The target is a UTRA domain-containing protein from Bradyrhizobium.

Target sequence: PPADRDRLGVKKANKVVAITCRHSADKVPFAVEDRLIDLSSVPDAATADFSREPPGSWLLHHVPWTEAEHTISAIVADDRAAEALAIAVGAPCLVIDRYTWRSARTITAVRLLYPGDSHRLVARFKGG

Starting binder sequence: SNFKIEVPKGENALKFLKILLKALEAMLRHIEENGLEEVAGFTREELKEFIREAIRRIREEIEKR

Here is the predicted structure of the unmutated complex.
Amino acid sequence: PPADRDRLGVKKANKVVAITCRHSADKVPFAVEDRLIDLSSVPDAATADFSREPPGSWLLHHVPWTEAEHTISAIVADDRAAEALAIAVGAPCLVIDRYTWRSARTITAVRLLYPGDSHRLVARFKGG
Amino acid sequence: SNFKIEVPKGENALKFLKILLKALEAMLRHIEENGLEEVAGFTREELKEFIREAIRRIREEIEKR
């Protein structure tokens, strides 16, 4: 089924844009994205319309040739993650972080949070 | 790029790892079967690579216990 995407919030501060998106497949959430974009490195992000182009895609078009570090970790869902992913508070979640820079300057940091509730994930795959 | 696996410590770590392993296997299957091309700037191939590496390392961590 096609993936869908909800923008849950955009916050702009002096030096950063903070964006939260929820990703769904067949109307069931499967990931939450929390992203920061460094405005000192990417000032055009302050005026970008992320409703027209997702932030990840926008960054690829505007800041190619970056360096990245990836971290894969596990956390438990807090109230916010539980609500966004429709899982229990305390449920295990997979976290994928990517920190991106260019020439020692920070560009963006993104956190993807995936639910780890195996019962719910098994039910989803039978329909998929 | 570097991959780091951060595993919680404590008496429930093994249970936590096994739950996450099953979730990762399900997500990999979902990505392979449903044609997701990109999520949050991660291409389909990047996500598959990250998930496969996570699976491998979590299996290794489970085997140590």

Every structure and every effect on binding described here comes from a computer model, so each is presumably a reasonable guess, but none has been measured.

## Step 1: F3Y

What does F3Y, which adds a hydroxyl to a ring on the binder's first strand, do to binding?

Prediction: Computed binding is essentially unchanged. F3 lies against target I72, whereas Y3 lies against target H70, perhaps an even trade. The starting design remains the template, the best design so far, on which each step builds.

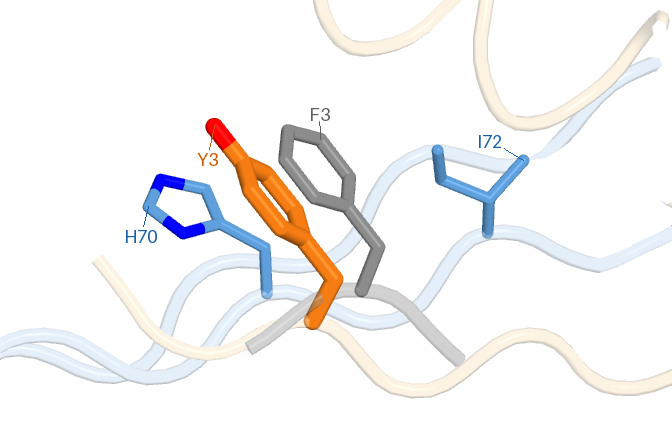
F3Y beside target H70 and I72, with the old side chain gray, the new one orange and the target's residues blue. The close-ups each come from a single predicted structure, whose polar contacts are dashed; the description keeps to bonds found in a majority of the models.

## Step 2: F16L

How does F16L, in the binder's first helix, compare?

Prediction: It comes out about level. Leucine keeps the phenylalanine's contacts with target A74 and P92 and adds I75, so this patch seems not to need a ring. The template keeps F16.

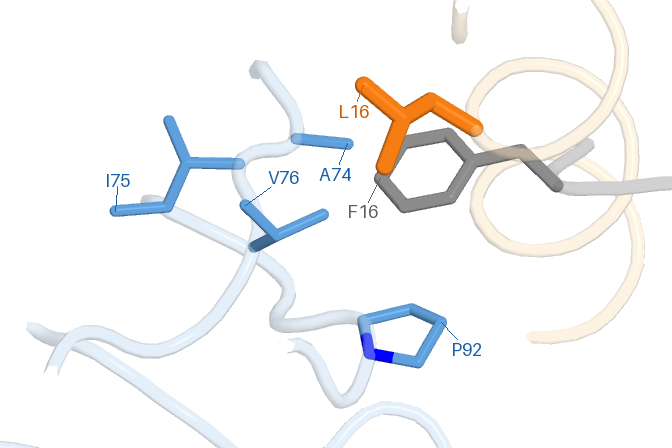
F16L with target A74, I75, V76 and P92.

## Step 3: L20A/N34T

What happens with L20A/N34T, both in the first helix?

Prediction: Predicted affinity hardly moves. Alanine gives up the leucine's contact with target L94, and threonine loses the asparagine's faint touch on target P1. Neither contact appears essential here, and neither replacement is kept.

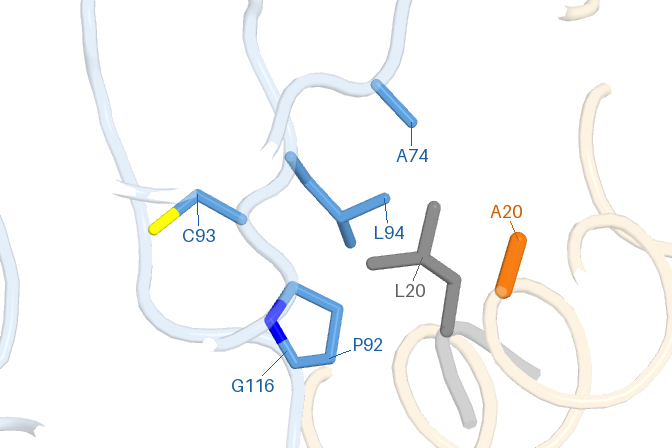
L20A near target A74, P92 and L94.

## Step 4: N2G/L20F/L24K

What should we expect from N2G/L20F/L24K?

Prediction: The variant is predicted to bind more weakly, and the model cannot place it reliably. In the template, binder N2 forms a backbone hydrogen bond with target H70, while L20 and L24 rest on target L94. A bulky ring and a charge may suit that greasy spot poorly, though glycine's flexibility could also contribute.

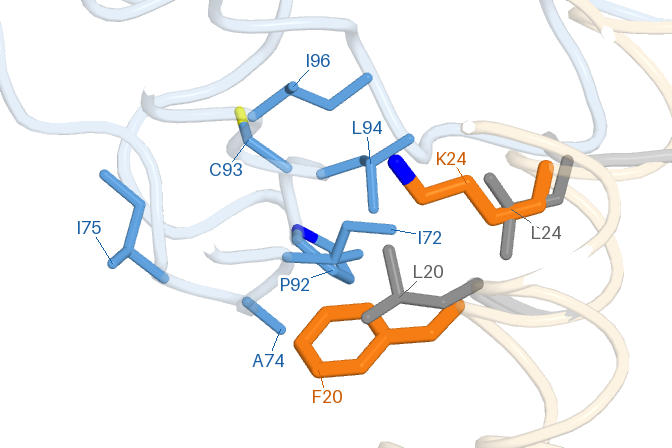
L20F/L24K laid onto the template's pose, near target I72, A74 and L94.

## Step 5: F3L/A40G

How does the binder fare with F3L in the strand and A40G in the loop between its helices?

Prediction: Computed binding goes up sharply. L3 reaches both target H70 and I72, where phenylalanine met only I72, and binder E6 gains a backbone hydrogen bond with target A74. G40 loses alanine's contacts with target E33 and L112 but keeps the backbone bond to R35. A better-seated strand is a plausible cause, although neither replacement is tested alone. This becomes the template.

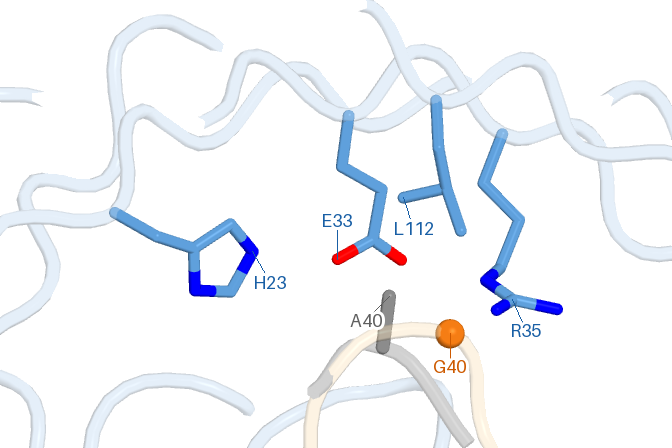
A40G among target H23, E33, R35 and L112.

## Step 6: K4R/G40A

Where does K4R/G40A leave the complex?

Prediction: The pair is predicted to destabilize it. R4 keeps the backbone bonds to target H70 and I72 but lacks lysine's salt bridge with E69, and the E6 bond to target A74 disappears. A40 regains target E33. The loosened strand may be what counts, and the template stands.

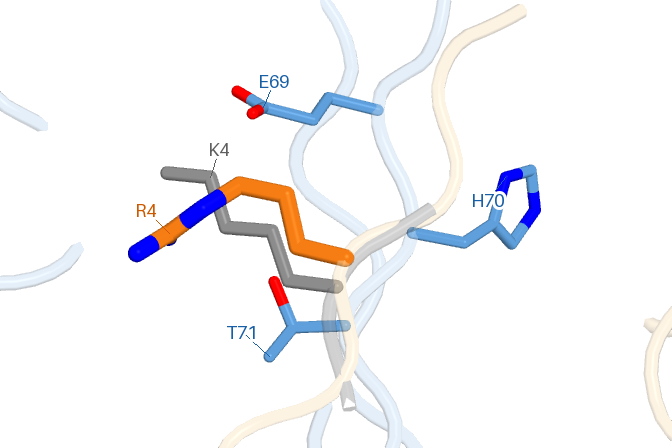
K4R beside target E69, H70 and T71.

## Step 7: L3Q/L20I/H30F

What follows from L3Q/L20I/H30F?

Prediction: Predicted affinity is much lower. Polar Q3 only grazes target H70 and I72, and I20 loses leucine's contacts with target I72 and S73. The new ring at position 30 gives up a hydrogen bond to target R124 and lies against target A25, F30, L121 and F125. That added packing apparently cannot offset the losses.

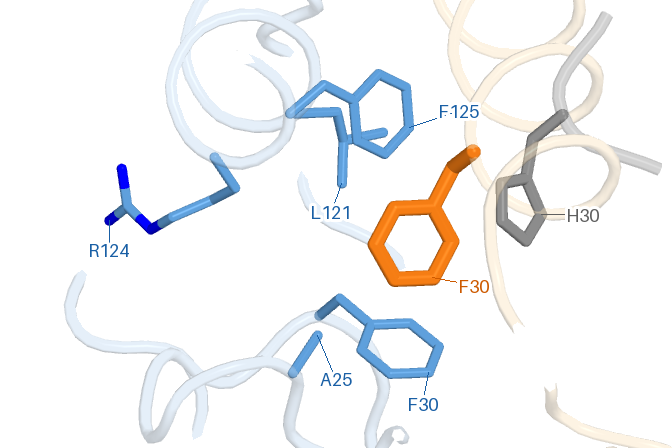
H30F with target A25, F30, L121, R124 and F125.

## Step 8: E6K/L36I/G40A

How does E6K in the strand do alongside L36I/G40A in the loop?

Prediction: E6K/L36I/G40A is predicted to bind more tightly. I36 settles on target F30, where leucine merely brushed R124, and A40 again meets target E33. K6 keeps the contact with target T71 and the backbone bond to I72, but not the one to A74. Snugger loop packing may explain the gain, though the credit cannot be divided. All three enter the template.

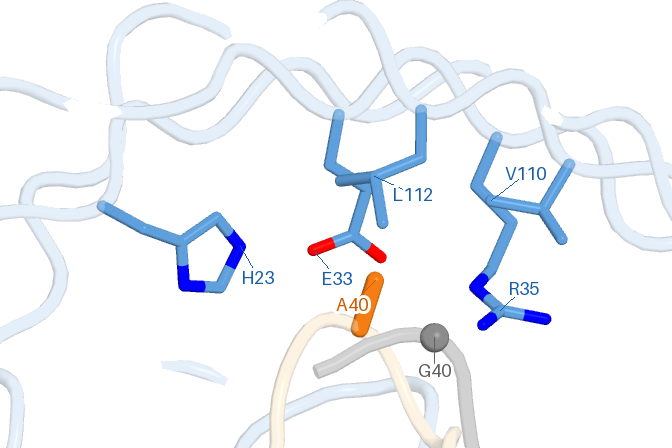
G40A among target H23, E33, R35 and L112.

## Step 9: M27E/A40G

What is the effect of M27E/A40G?

Prediction: Computed binding falls steeply, and no dependable binding pose emerges. Binder M27 normally rests on target L94, I96 and Y114, a hydrophobic patch where a carboxylate would be costly to bury. A40G removes the methyl that meets target E33, but the model has already accepted G40, so glutamate is the likelier cause.

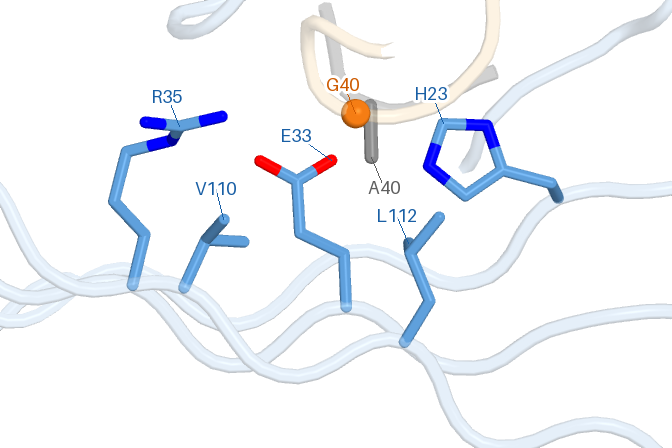
A40G near target H23, E33, R35 and L112.

## Step 10: G41W/E46Q

Binder G41 in the loop and E46 in the second helix both engage target R98, so what does G41W/E46Q do?

Prediction: It comes out far behind. W41 retains the backbone bond to R98, but neutral Q46 loses the salt bridge. The binder shifts, and its H30, I36 and V39 all leave target F30. Both the missing charge and tryptophan's bulk could be responsible.

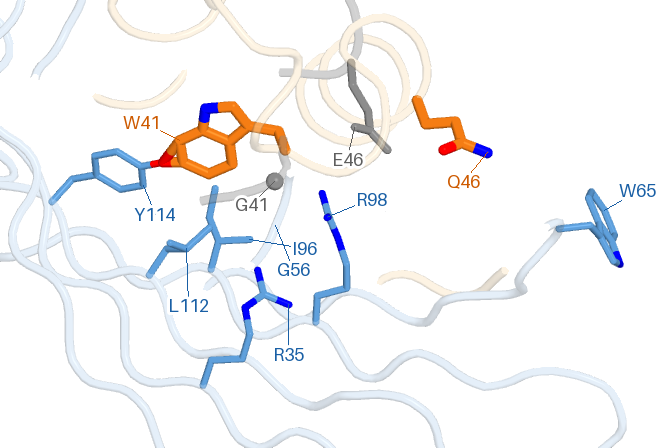
G41W/E46Q around target R35, R98 and L112.

## Step 11: I5T/F42Y

How does the complex respond to I5T in the strand and F42Y in the loop?

Prediction: The pair is predicted to destabilize it greatly. Position 5 only skims target I72 either way. Y42 gains a hydrogen bond to target H70 but loses phenylalanine's contacts with V110 and L112, while binder G41 and E46 both release target R98. The hydroxyl may pull the ring out of its hydrophobic seat.

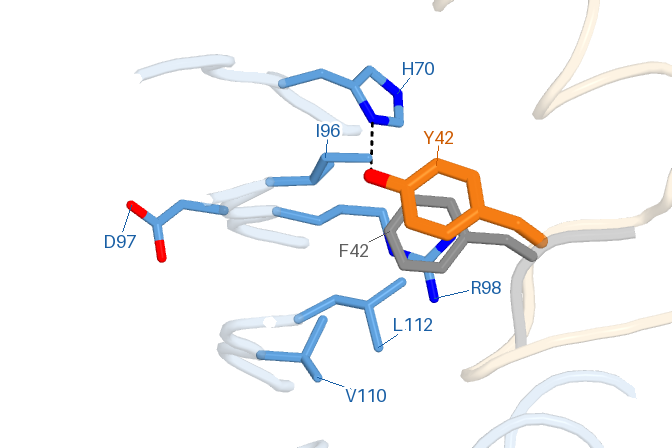
F42Y among target H70, I96, R98, V110 and L112.

## Step 12: N2A/I36Y/E46V

What about N2A/I36Y/E46V?

Prediction: This variant is predicted to bind much more weakly. A2 adds a backbone bond to target A68, and Y36 reaches target A3 as well as F30. However, V46 cannot form a salt bridge with target R98, and binder F42 slips off target V110 and L112. As in steps 10 and 11, a large predicted drop accompanies loss of that bridge, which suggests it matters.

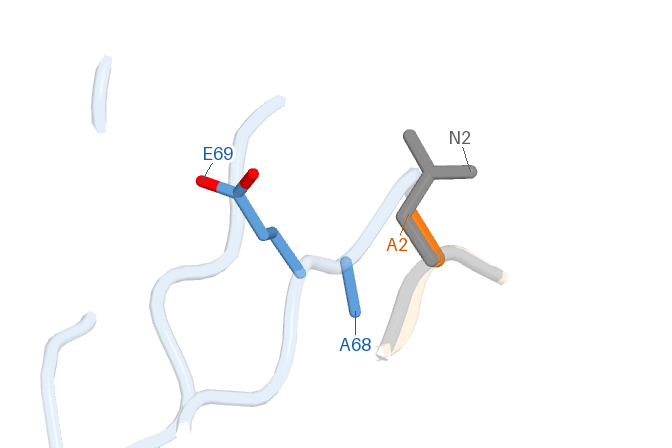
N2A beside target A68 and E69.

## Step 13: L3V

What does L3V do on its own?

Prediction: Predicted affinity is lower. Leucine spans target H70 and I72, while the shorter valine reaches only I72. Phenylalanine and tyrosine each met just one of these, so leucine's length and shape seem well matched to the site.

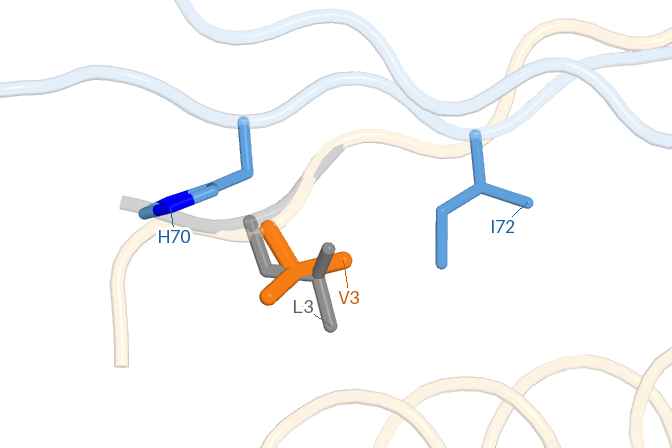
L3V against target H70 and I72.

## Step 14: M27L/F42L

How does M27L/F42L, with two hydrophobic exchanges, compare?

Prediction: Computed binding goes down a long way. L27 keeps target Y114 but loses L94 and I96. L42 keeps target H70 and R98 but loses I96, V110 and L112. Greasiness alone is apparently not enough, as leucine has neither methionine's reach nor phenylalanine's broad face.

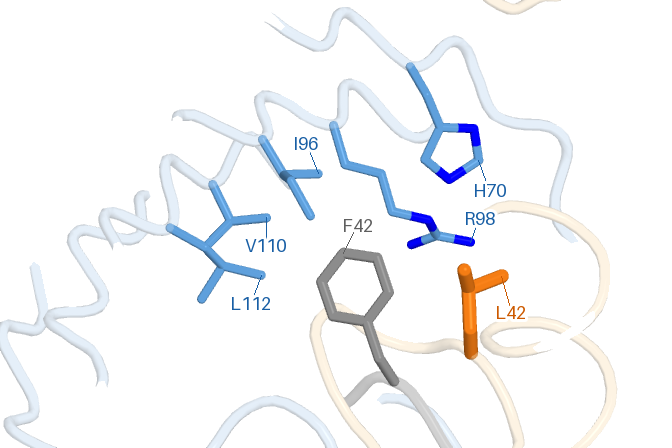
F42L with target H70, I96, R98, V110 and L112.

## Step 15: M27Q/H30N

What happens when M27Q/H30N puts two amides on the first helix?

Prediction: The variant comes out behind. Q27 keeps target L94 and Y114, loses I96, and forms hydrogen bonds to S118 and the P115 backbone. N30 leaves target F30 for S118 and V122. The new bonds may not repay the lost packing and the cost of stripping water from amides.

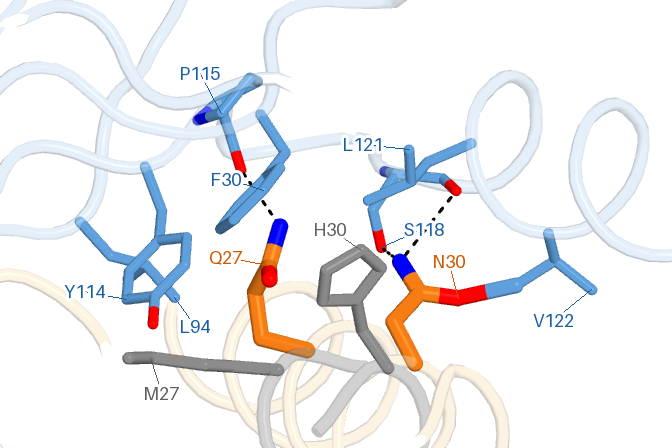
M27Q/H30N near target F30, L94, Y114, P115, S118 and V122.

## Step 16: N2E/H30E

How do the two negative charges of N2E/H30E affect the complex?

Prediction: They are predicted to destabilize it. E2 keeps its backbone bond to target H70 but sits near target E69, which probably repels it. E30 loses histidine's contact with target F30 and only grazes L121 and V122. Binder I36 and V39 also come off target F30.

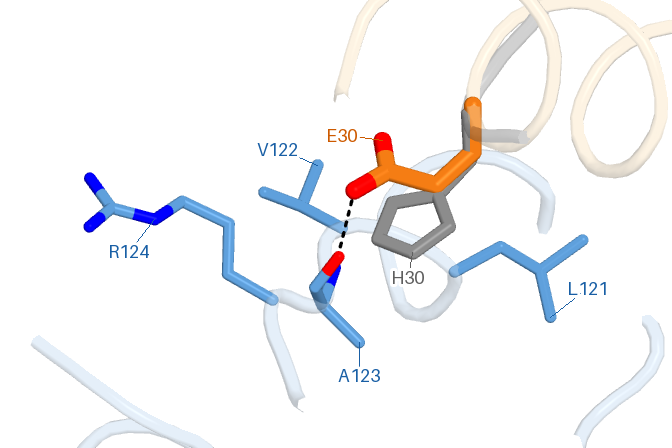
H30E near target L121 and V122, with the old binder laid onto the new pose.

## Step 17: F50M

What does F50M, in the second helix, change?

Prediction: Computed binding goes up. In the template F50 meets only target H70, whereas M50 meets H70 and I72, and binder N2 gains a hydrogen bond to target E69. A flexible chain may fit here more easily than a rigid ring. M50 joins the template.

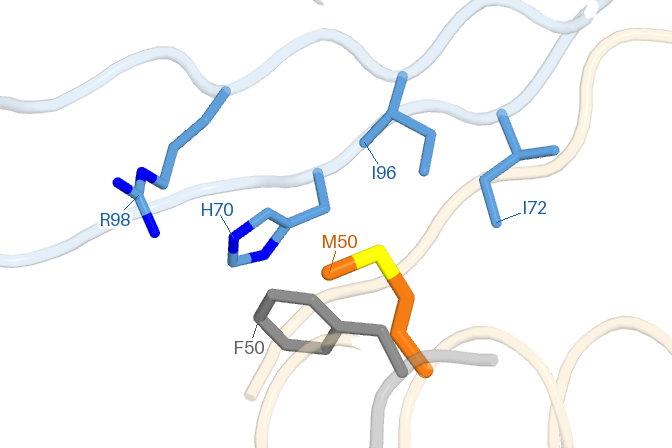
F50M with target H70, I72, I96 and R98.

## Step 18: A23W/M27D/M50W

Where does A23W/M27D/M50W land?

Prediction: Predicted affinity is far lower, with no trustworthy model of the complex. Binder A23 sits against target G116, probably leaving little room for tryptophan, and W50 may crowd target H70 and I72. D27, like E27, would bring a charge to target L94, I96 and Y114. Any of these could be the cause.

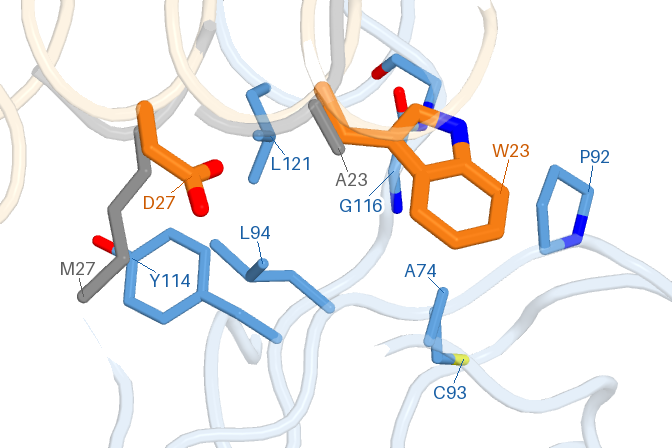
A23W/M27D laid onto the template's pose, near target L94, Y114 and G116.

## Step 19: M50L

How does M50L compare?

Prediction: Computed binding stays about the same. L50 touches target H70 but not I72, just as F50 did before step 17, so the I72 contact alone does not explain methionine's predicted advantage over the ring. The template keeps M50.

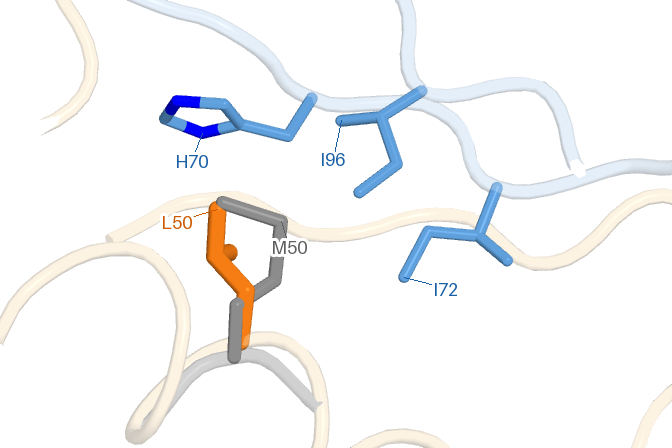
M50L beside target H70, I72 and I96.

## What the target wants

The best design is the step 17 template, carrying F3L/E6K/L36I/F50M, with position 40 back at alanine. Its interface is confidently modelled, and it is predicted to bind much more tightly than the starting design.

Final binder sequence: SNLKIKVPKGENALKFLKILLKALEAMLRHIEENGIEEVAGFTREELKEMIREAIRRIREEIEKR

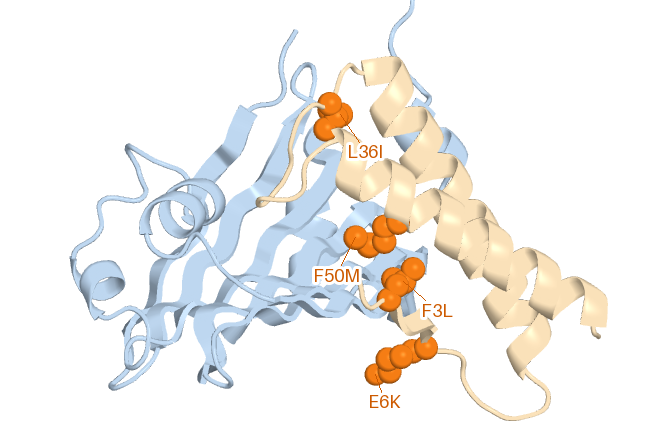
The final complex, with the target pale blue, the binder pale orange and side chains that differ from the start as orange spheres.

The predictions favor a binder strand that pairs its backbone with target H70 and I72, with leucine at position 3 covering both side chains and lysine at 4 forming a salt bridge with target E69. Binder position 50 shares this surface and does best with methionine or leucine.

In the first helix, they favor M27 on target L94, I96 and Y114, hydrophobic L24 beside it, small A23 against target G116, and H30 against target F30. Position 16 accepts leucine, and position 20 accepts alanine.

Around the loop, they favor I36 and V39 on target F30, alanine or glycine at 40 with its backbone bonded to target R35, and F42 on target I96, V110 and L112. The G41 backbone and the negative charge of E46 hold target R98.

Although most of the evidence comes from combined replacements, the predictions argue against charges at binder positions 24 and 27, glutamate at 2 or 30, tryptophan at 23 or 41, a short or polar side chain at 3, tyrosine or leucine at 42, and loss of the charge at 46.